User: The target is an N-acetyltransferase domain-containing protein from Acidobacteriaceae: MMNNDPSQKLMGRFKIEREGQISYLAYEIDGHKSISLLHTKVAPALRSRGIATELAQMAFEYAKENHLKVEIICPFVYHFLNKHPEYKPLVRTSSAYNPAASTNSR

The starting nanobody is: QVQLVESGGGLVQAGGSLRLSCVVSGSSLIFSRLGWYRQAPGKQRELVAAIDFFGSTEYVDSVKGRFTISKDNAKKTVYLQMNSLKPEDTADYFCNLDSLVTDSGEVWGQGTQVTVSS

Co-folded model of the target and the binder:
Amino acid sequence: MMNNDPSQKLMGRFKIEREGQISYLAYEIDGHKSISLLHTKVAPALRSRGIATELAQMAFEYAKENHLKVEIICPFVYHFLNKHPEYKPLVRTSSAYNPAASTNSR
Amino acid sequence: QVQLVESGGGLVQAGGSLRLSCVVSGSSLIFSRLGWYRQAPGKQRELVAAIDFFGSTEYVDSVKGRFTISKDNAKKTVYLQMNSLKPEDTADYFCNLDSLVTDSGEVWGQGTQVTVSS
């Protein structure tokens, strides 16, 4: 399915499987070399084991390795960033504060 | 076009050790779950050991304490150190990569034979 233009978006999930259960952080990669981190779902039986933190860390390490700027939509990822300021240079300035209309098409 | 190439198999006496290596090309190891599986004649392939992005490991009960999986991300190589080998460890051993980030499915190596003589 591809596609034809730079606005094509690639959707996916960072995943962790433990005890047969999958937890994930959903993402979207824009052809402008950014990744938006959309939402986190931890399998209910595995909650409170730090899995959401591990998913966020995987996402930031992936963005660093692939030279992607990060846009944060998921509230948990924003909380993670406050505790891990070493990743702040990867985040687009506009995603940290997103007033309507002026920030996101590029 | 990820490719996995195993090496290090061979014939060894019971009680001995071998170290298997799997060199991965066409992908980084970082964002993958990597594993060693084995298949003895007439049996289904079974997981032996796996390691993920965070270094968390899993082993089948029959090898715990004897086998250790590890990886070197810079060399794109996954290892299985096999100590205290037993005749029931005789099998073809296969390296496996499953991406944690894409849905492109698992990739397998061609296998390396381990034979443990009594």

Which site are we looking at?

Expert: A target surface formed by the strand from R13 to R18, the loop residue E19, the strand residue Y27, and a helix face running from E54 to E65. Both chains are numbered sequentially, without an antibody scheme. Every effect rests on how a structure prediction model rates the interface, so structures and outcomes alike are computed, not measured.

User: What does D52N do in the nanobody's CDR2?

Expert: Computed binding goes down. The substitution removes a negative charge, but neither this design nor the start settles into a reliable pose, so contacts cannot explain the drop.

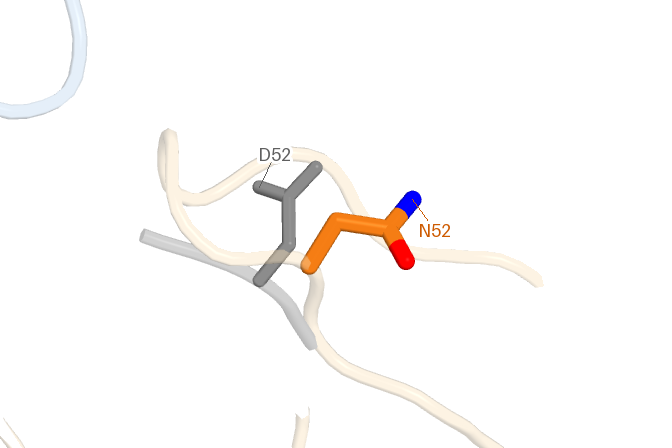
D52N, with the old side chain gray, the new one orange, and no target residue (otherwise blue) near enough to draw. Dashes in these pictures mark polar contacts in a single prediction; the description keeps to bonds found in a majority of the models.

User: And F31Y, in CDR1?

Expert: By the model, this design is less likely to bind than the start. The ring gains a hydroxyl, but its placement remains uncertain.

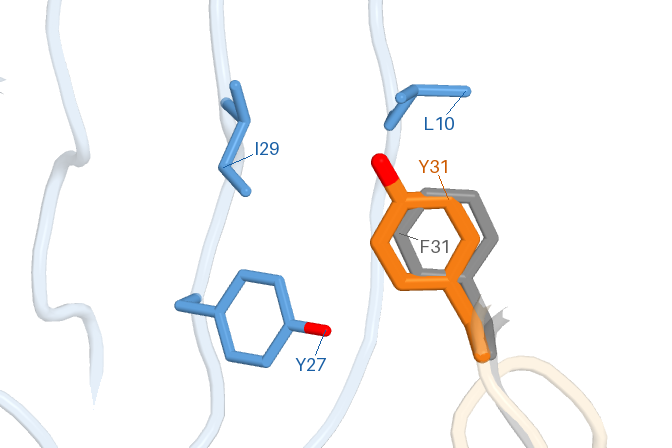
F31Y near target L10, Y27 and I29, with the old binder laid onto the new pose.

User: What about I30P+F31D+F54I+S99V?

Expert: Computed binding falls. All three CDRs change, two aromatic rings disappear, and there is no dependable pose to interpret.

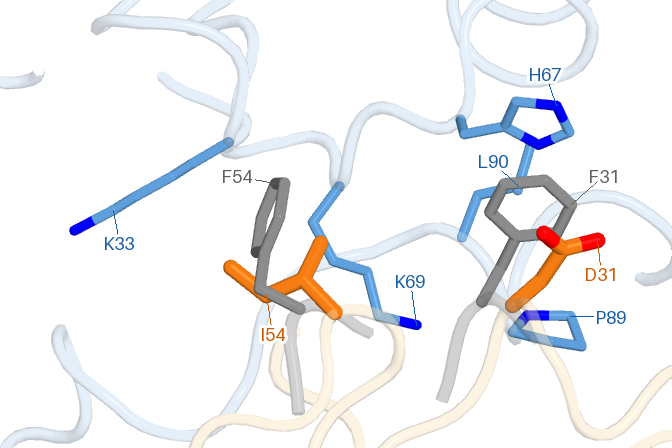
F31D and F54I near target K33, H67 and K69, with the old binder laid onto the new pose.

User: How does F54R fare alone?

Expert: The model makes it less likely to bind. A charged side chain replaces a CDR2 ring, again without trustworthy contacts to say why that hurts.

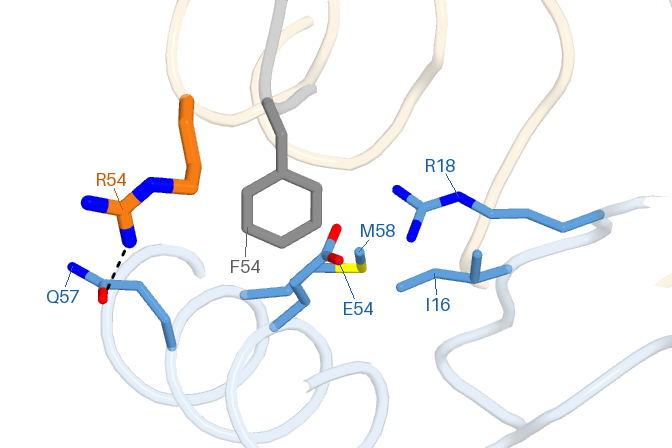
F54R with target I16, R18, E54, Q57 and M58.

User: And D52Y+S99K+L100A+S104D?

Expert: Computed binding goes down. The pose stays unresolved, and the CDR2 substitution cannot be separated from the three in CDR3. The start remains the running best.

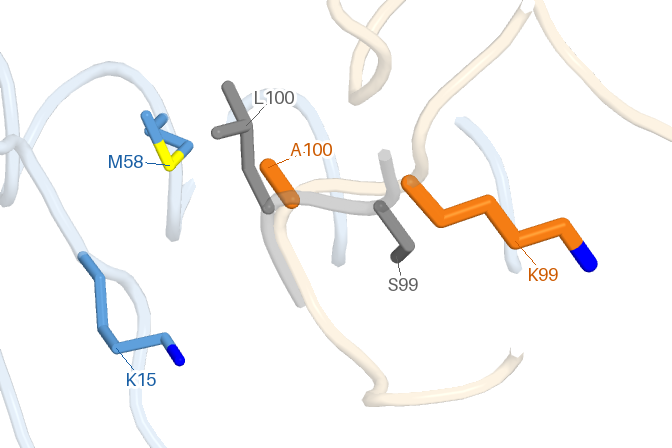
L100A and S99K with target K15 and M58.

User: What happens with I30R, in CDR1?

Expert: Computed binding rises sharply, and this becomes the running best. Where I30 had no definable partners, the nanobody now adopts a clear pose, with R30 forming salt bridges to the target's E61 and E65. These glutamates sit one helical turn apart, so a long, positive side chain can reach both, which plausibly anchors the loop.

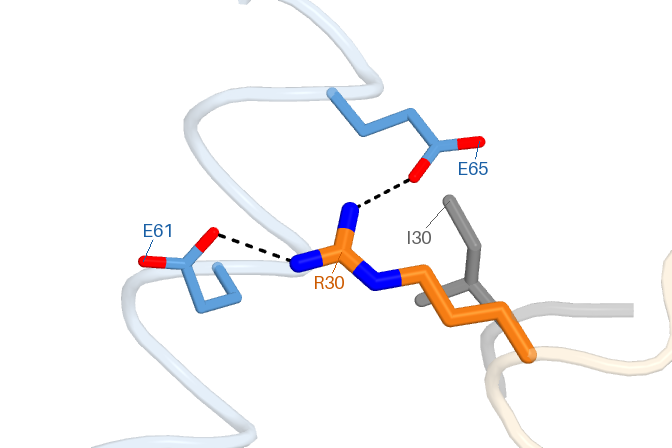
I30R with target E61 and E65.

User: Keeping R30, what does V101N do in CDR3?

Expert: The design is much less likely to bind, by the model. V101 nestles against the target's F14, Y27 and Y62, and its backbone hydrogen-bonds to Y27. N101 retains only the packing against Y27. This aromatic patch probably suits a nonpolar side chain better than an amide.

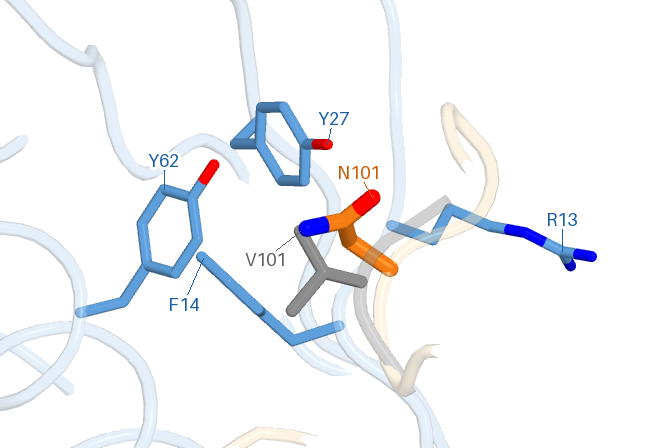
V101N with target R13, F14, Y27 and Y62.

User: What about F31Q+F54R+S56D+V101I?

Expert: Computed binding drops steeply, and the pose becomes unreliable. In the running best, F31 lies against target M58, E61 and Y62, and F54 against target I16, E54 and M58. S56 touches and hydrogen-bonds to target R18, while V101 occupies the aromatic patch. Losing both rings may strip away hydrophobic contact, though no single substitution can be blamed.

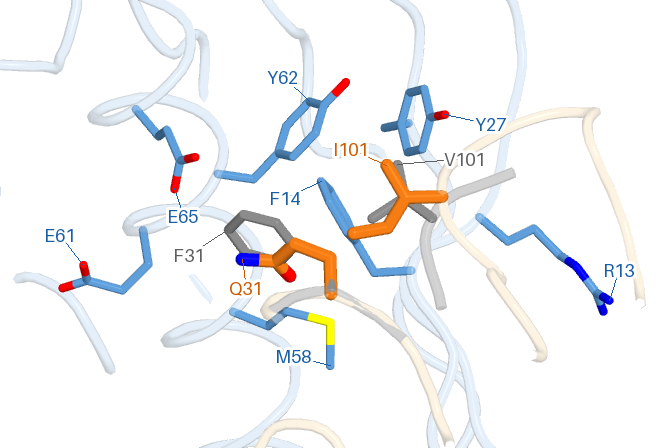
V101I and F31Q laid onto the earlier pose, near target F14, Y27, M58, E61 and Y62.

User: And F53W+S56K+E58F+L100D?

Expert: The model finds this far less likely to bind, with no settled pose. Before, F53 rests on target M58 and E61. S56 and E58 both touch target R18, and E58 hydrogen-bonds to the backbone of target E19. L100 pairs backbones with target K15 and packs against K15 and M58. Lysine near R18 or aspartate near M58 could be unfavorable, but the effects are entangled.

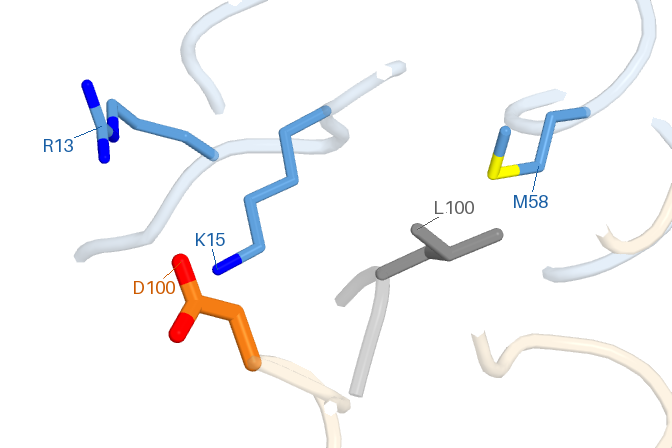
L100D laid onto the earlier pose, near target R13, K15 and M58.

User: What does R33Y do in CDR1?

Expert: Computed binding goes down heavily. R33 lies along the target's E17 and forms a salt bridge with it. Tyrosine cannot supply that charge, which may be why the model no longer places the nanobody reliably.

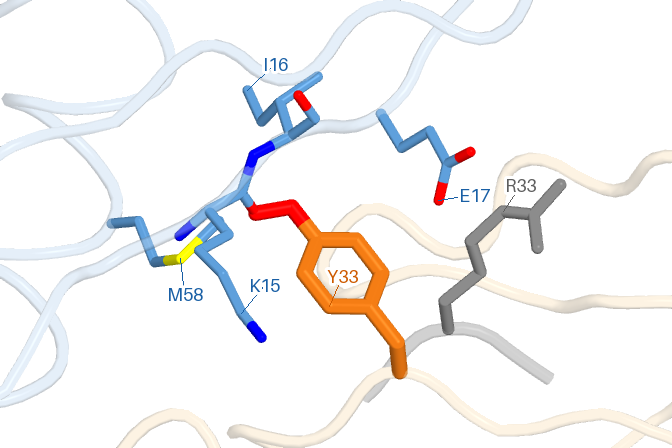
R33Y with target K15, I16, E17 and M58.

User: How about E58D, in CDR2?

Expert: Computed binding is essentially unchanged, and the running best keeps E58. The shorter aspartate still touches target R18 and hydrogen-bonds to the E19 backbone, so either acid seems to fit.

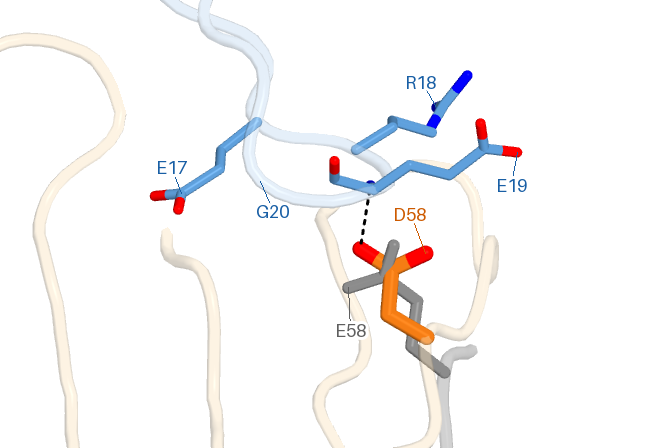
E58D with target E17, R18, E19 and G20.

User: And E58R?

Expert: By the model, it is much less likely to bind. R58 holds neither of the glutamate's contacts. The nanobody's S56 also loses its hold on target R18, and R33 stops packing against target E17. Since aspartate is tolerated, charge is the likely issue: arginine may repel R18 and cannot accept the backbone hydrogen bond.

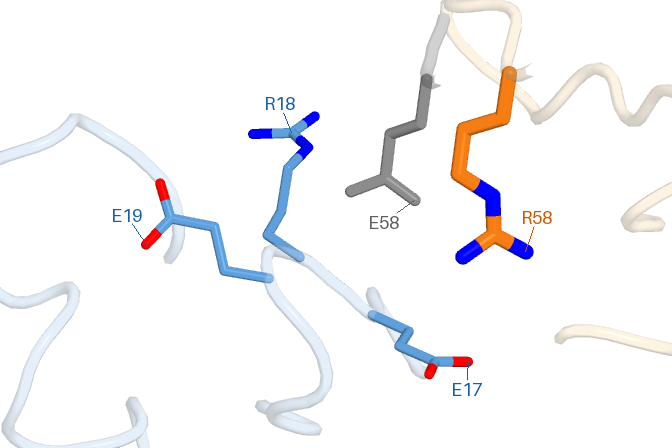
E58R with target E17, R18 and E19.

User: What about R30S+R33S+D52T+F54Y?

Expert: Computed binding falls a long way, leaving no credible pose. The design removes the charges behind R30's salt bridges to target E61 and E65, R33's to E17, and D52's to R18. It also adds a hydroxyl to F54, which sat against target I16 and M58. The lost charge pairs are a likely cause, though their shares are unknown.

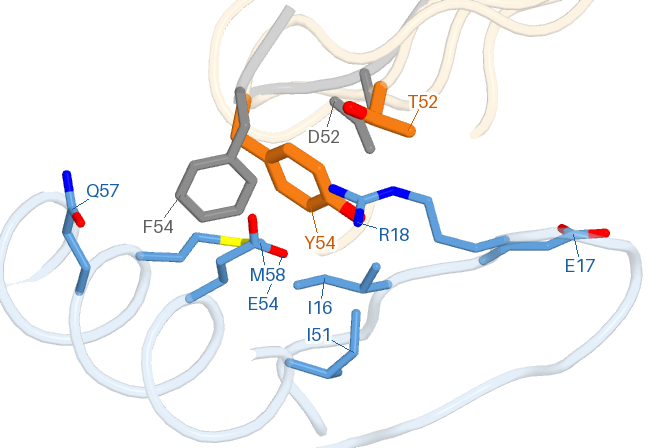
F54Y and D52T laid onto the earlier pose, near target I16, R18, E54 and M58.

User: And F53T, in CDR2?

Expert: The model rates it far less likely to bind, and its pose is uncertain. F53 covers the target's M58 and E61, and a small, polar threonine probably cannot replace that broad contact with the helix.

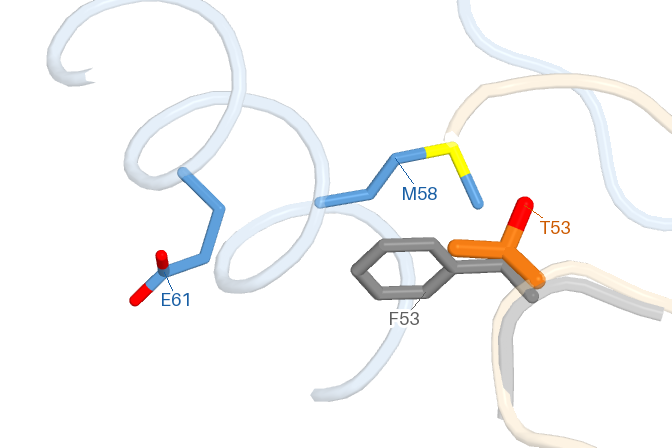
F53T with target M58 and E61.

User: What does L100Q do in CDR3?

Expert: Computed binding goes up strongly, so Q100 joins R30 in the running best. Glutamine keeps leucine's backbone pairing with target K15 and its contact with M58, while trading packing on K15 for another hydrogen bond to that residue's backbone.

Nearby, the nanobody's S99 and T102 gain backbone hydrogen bonds to K15, and D103 takes over from D98 as its salt bridge partner. S56 stops packing against target R18. Glutamine appears to suit this strand because it offers both a long aliphatic stem and an amide that can bond to exposed backbone.

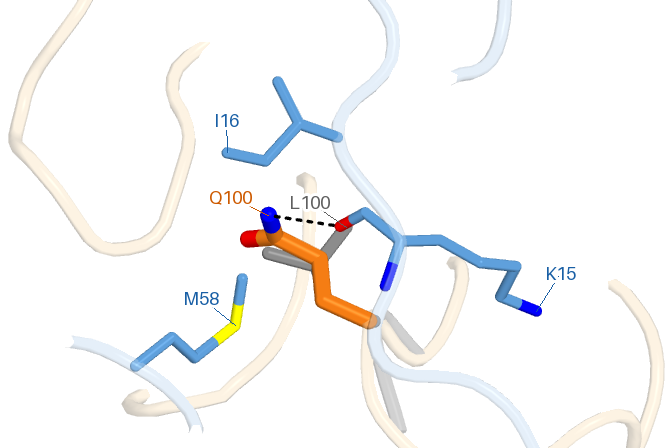
L100Q with target K15, I16 and M58.

User: On that background, what about L29I+S56T+D98R+E106P?

Expert: This design is more likely to bind, by the model, and all four substitutions enter the running best. T56 packs against target R18, where S56 made a hydrogen bond. D98 sat near the like-charged target E17, and R98 removes that pairing without making a lasting contact. Positions 29 and 106 have no stable target contact before or after, and S99 loses its bond to K15. Reduced repulsion or added packing could explain the gain, but neither is isolated.

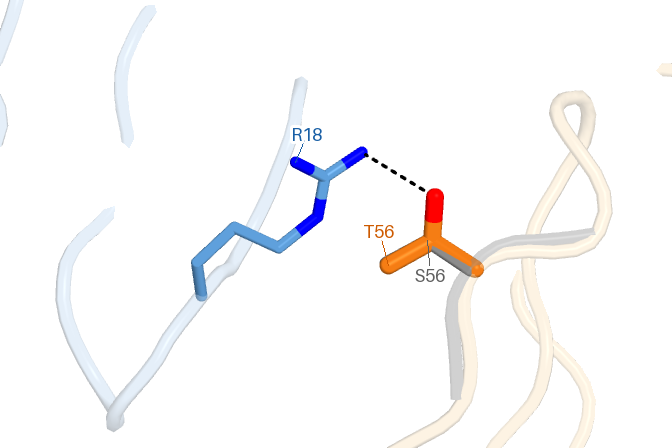
S56T with target R18.

User: Which design comes out best overall, and what does this target want?

Expert: The best carries L29I+I30R+S56T+D98R+L100Q+E106P, with a confidently modelled interface and computed binding far above the start.

Its sequence is: QVQLVESGGGLVQAGGSLRLSCVVSGSSIRFSRLGWYRQAPGKQRELVAAIDFFGTTEYVDSVKGRFTISKDNAKKTVYLQMNSLKPEDTADYFCNLRSQVTDSGPVWGQGTQVTVSS

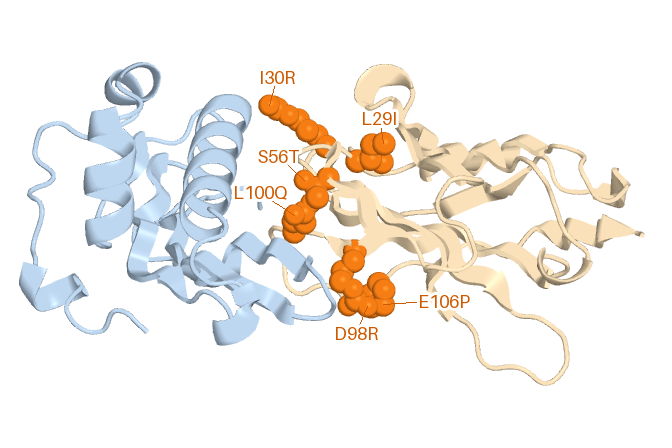
The whole complex, with the target pale blue, the nanobody pale orange, and side chains that differ from the start as orange spheres.

The predictions favor matched charges around a hydrophobic center. Arginine at nanobody position 30 pairs with target E61 and E65, and arginine at 33 with E17. Target R18 meets the nanobody's D52, T56 and an acid at 58, while the nanobody's D103 pairs with target R13 and K15.

In the center, the nanobody's F31, F53 and F54 surround target M58, although only F53 is changed alone in a well-defined pose. CDR3 is predicted to do best with glutamine at 100, bonding to the target's K15 backbone, and nonpolar valine at 101, against F14, Y27 and Y62.

The predictions argue against losing the positive charge at 30 or 33, introducing one at 58, or putting a small polar residue at 53 or 101.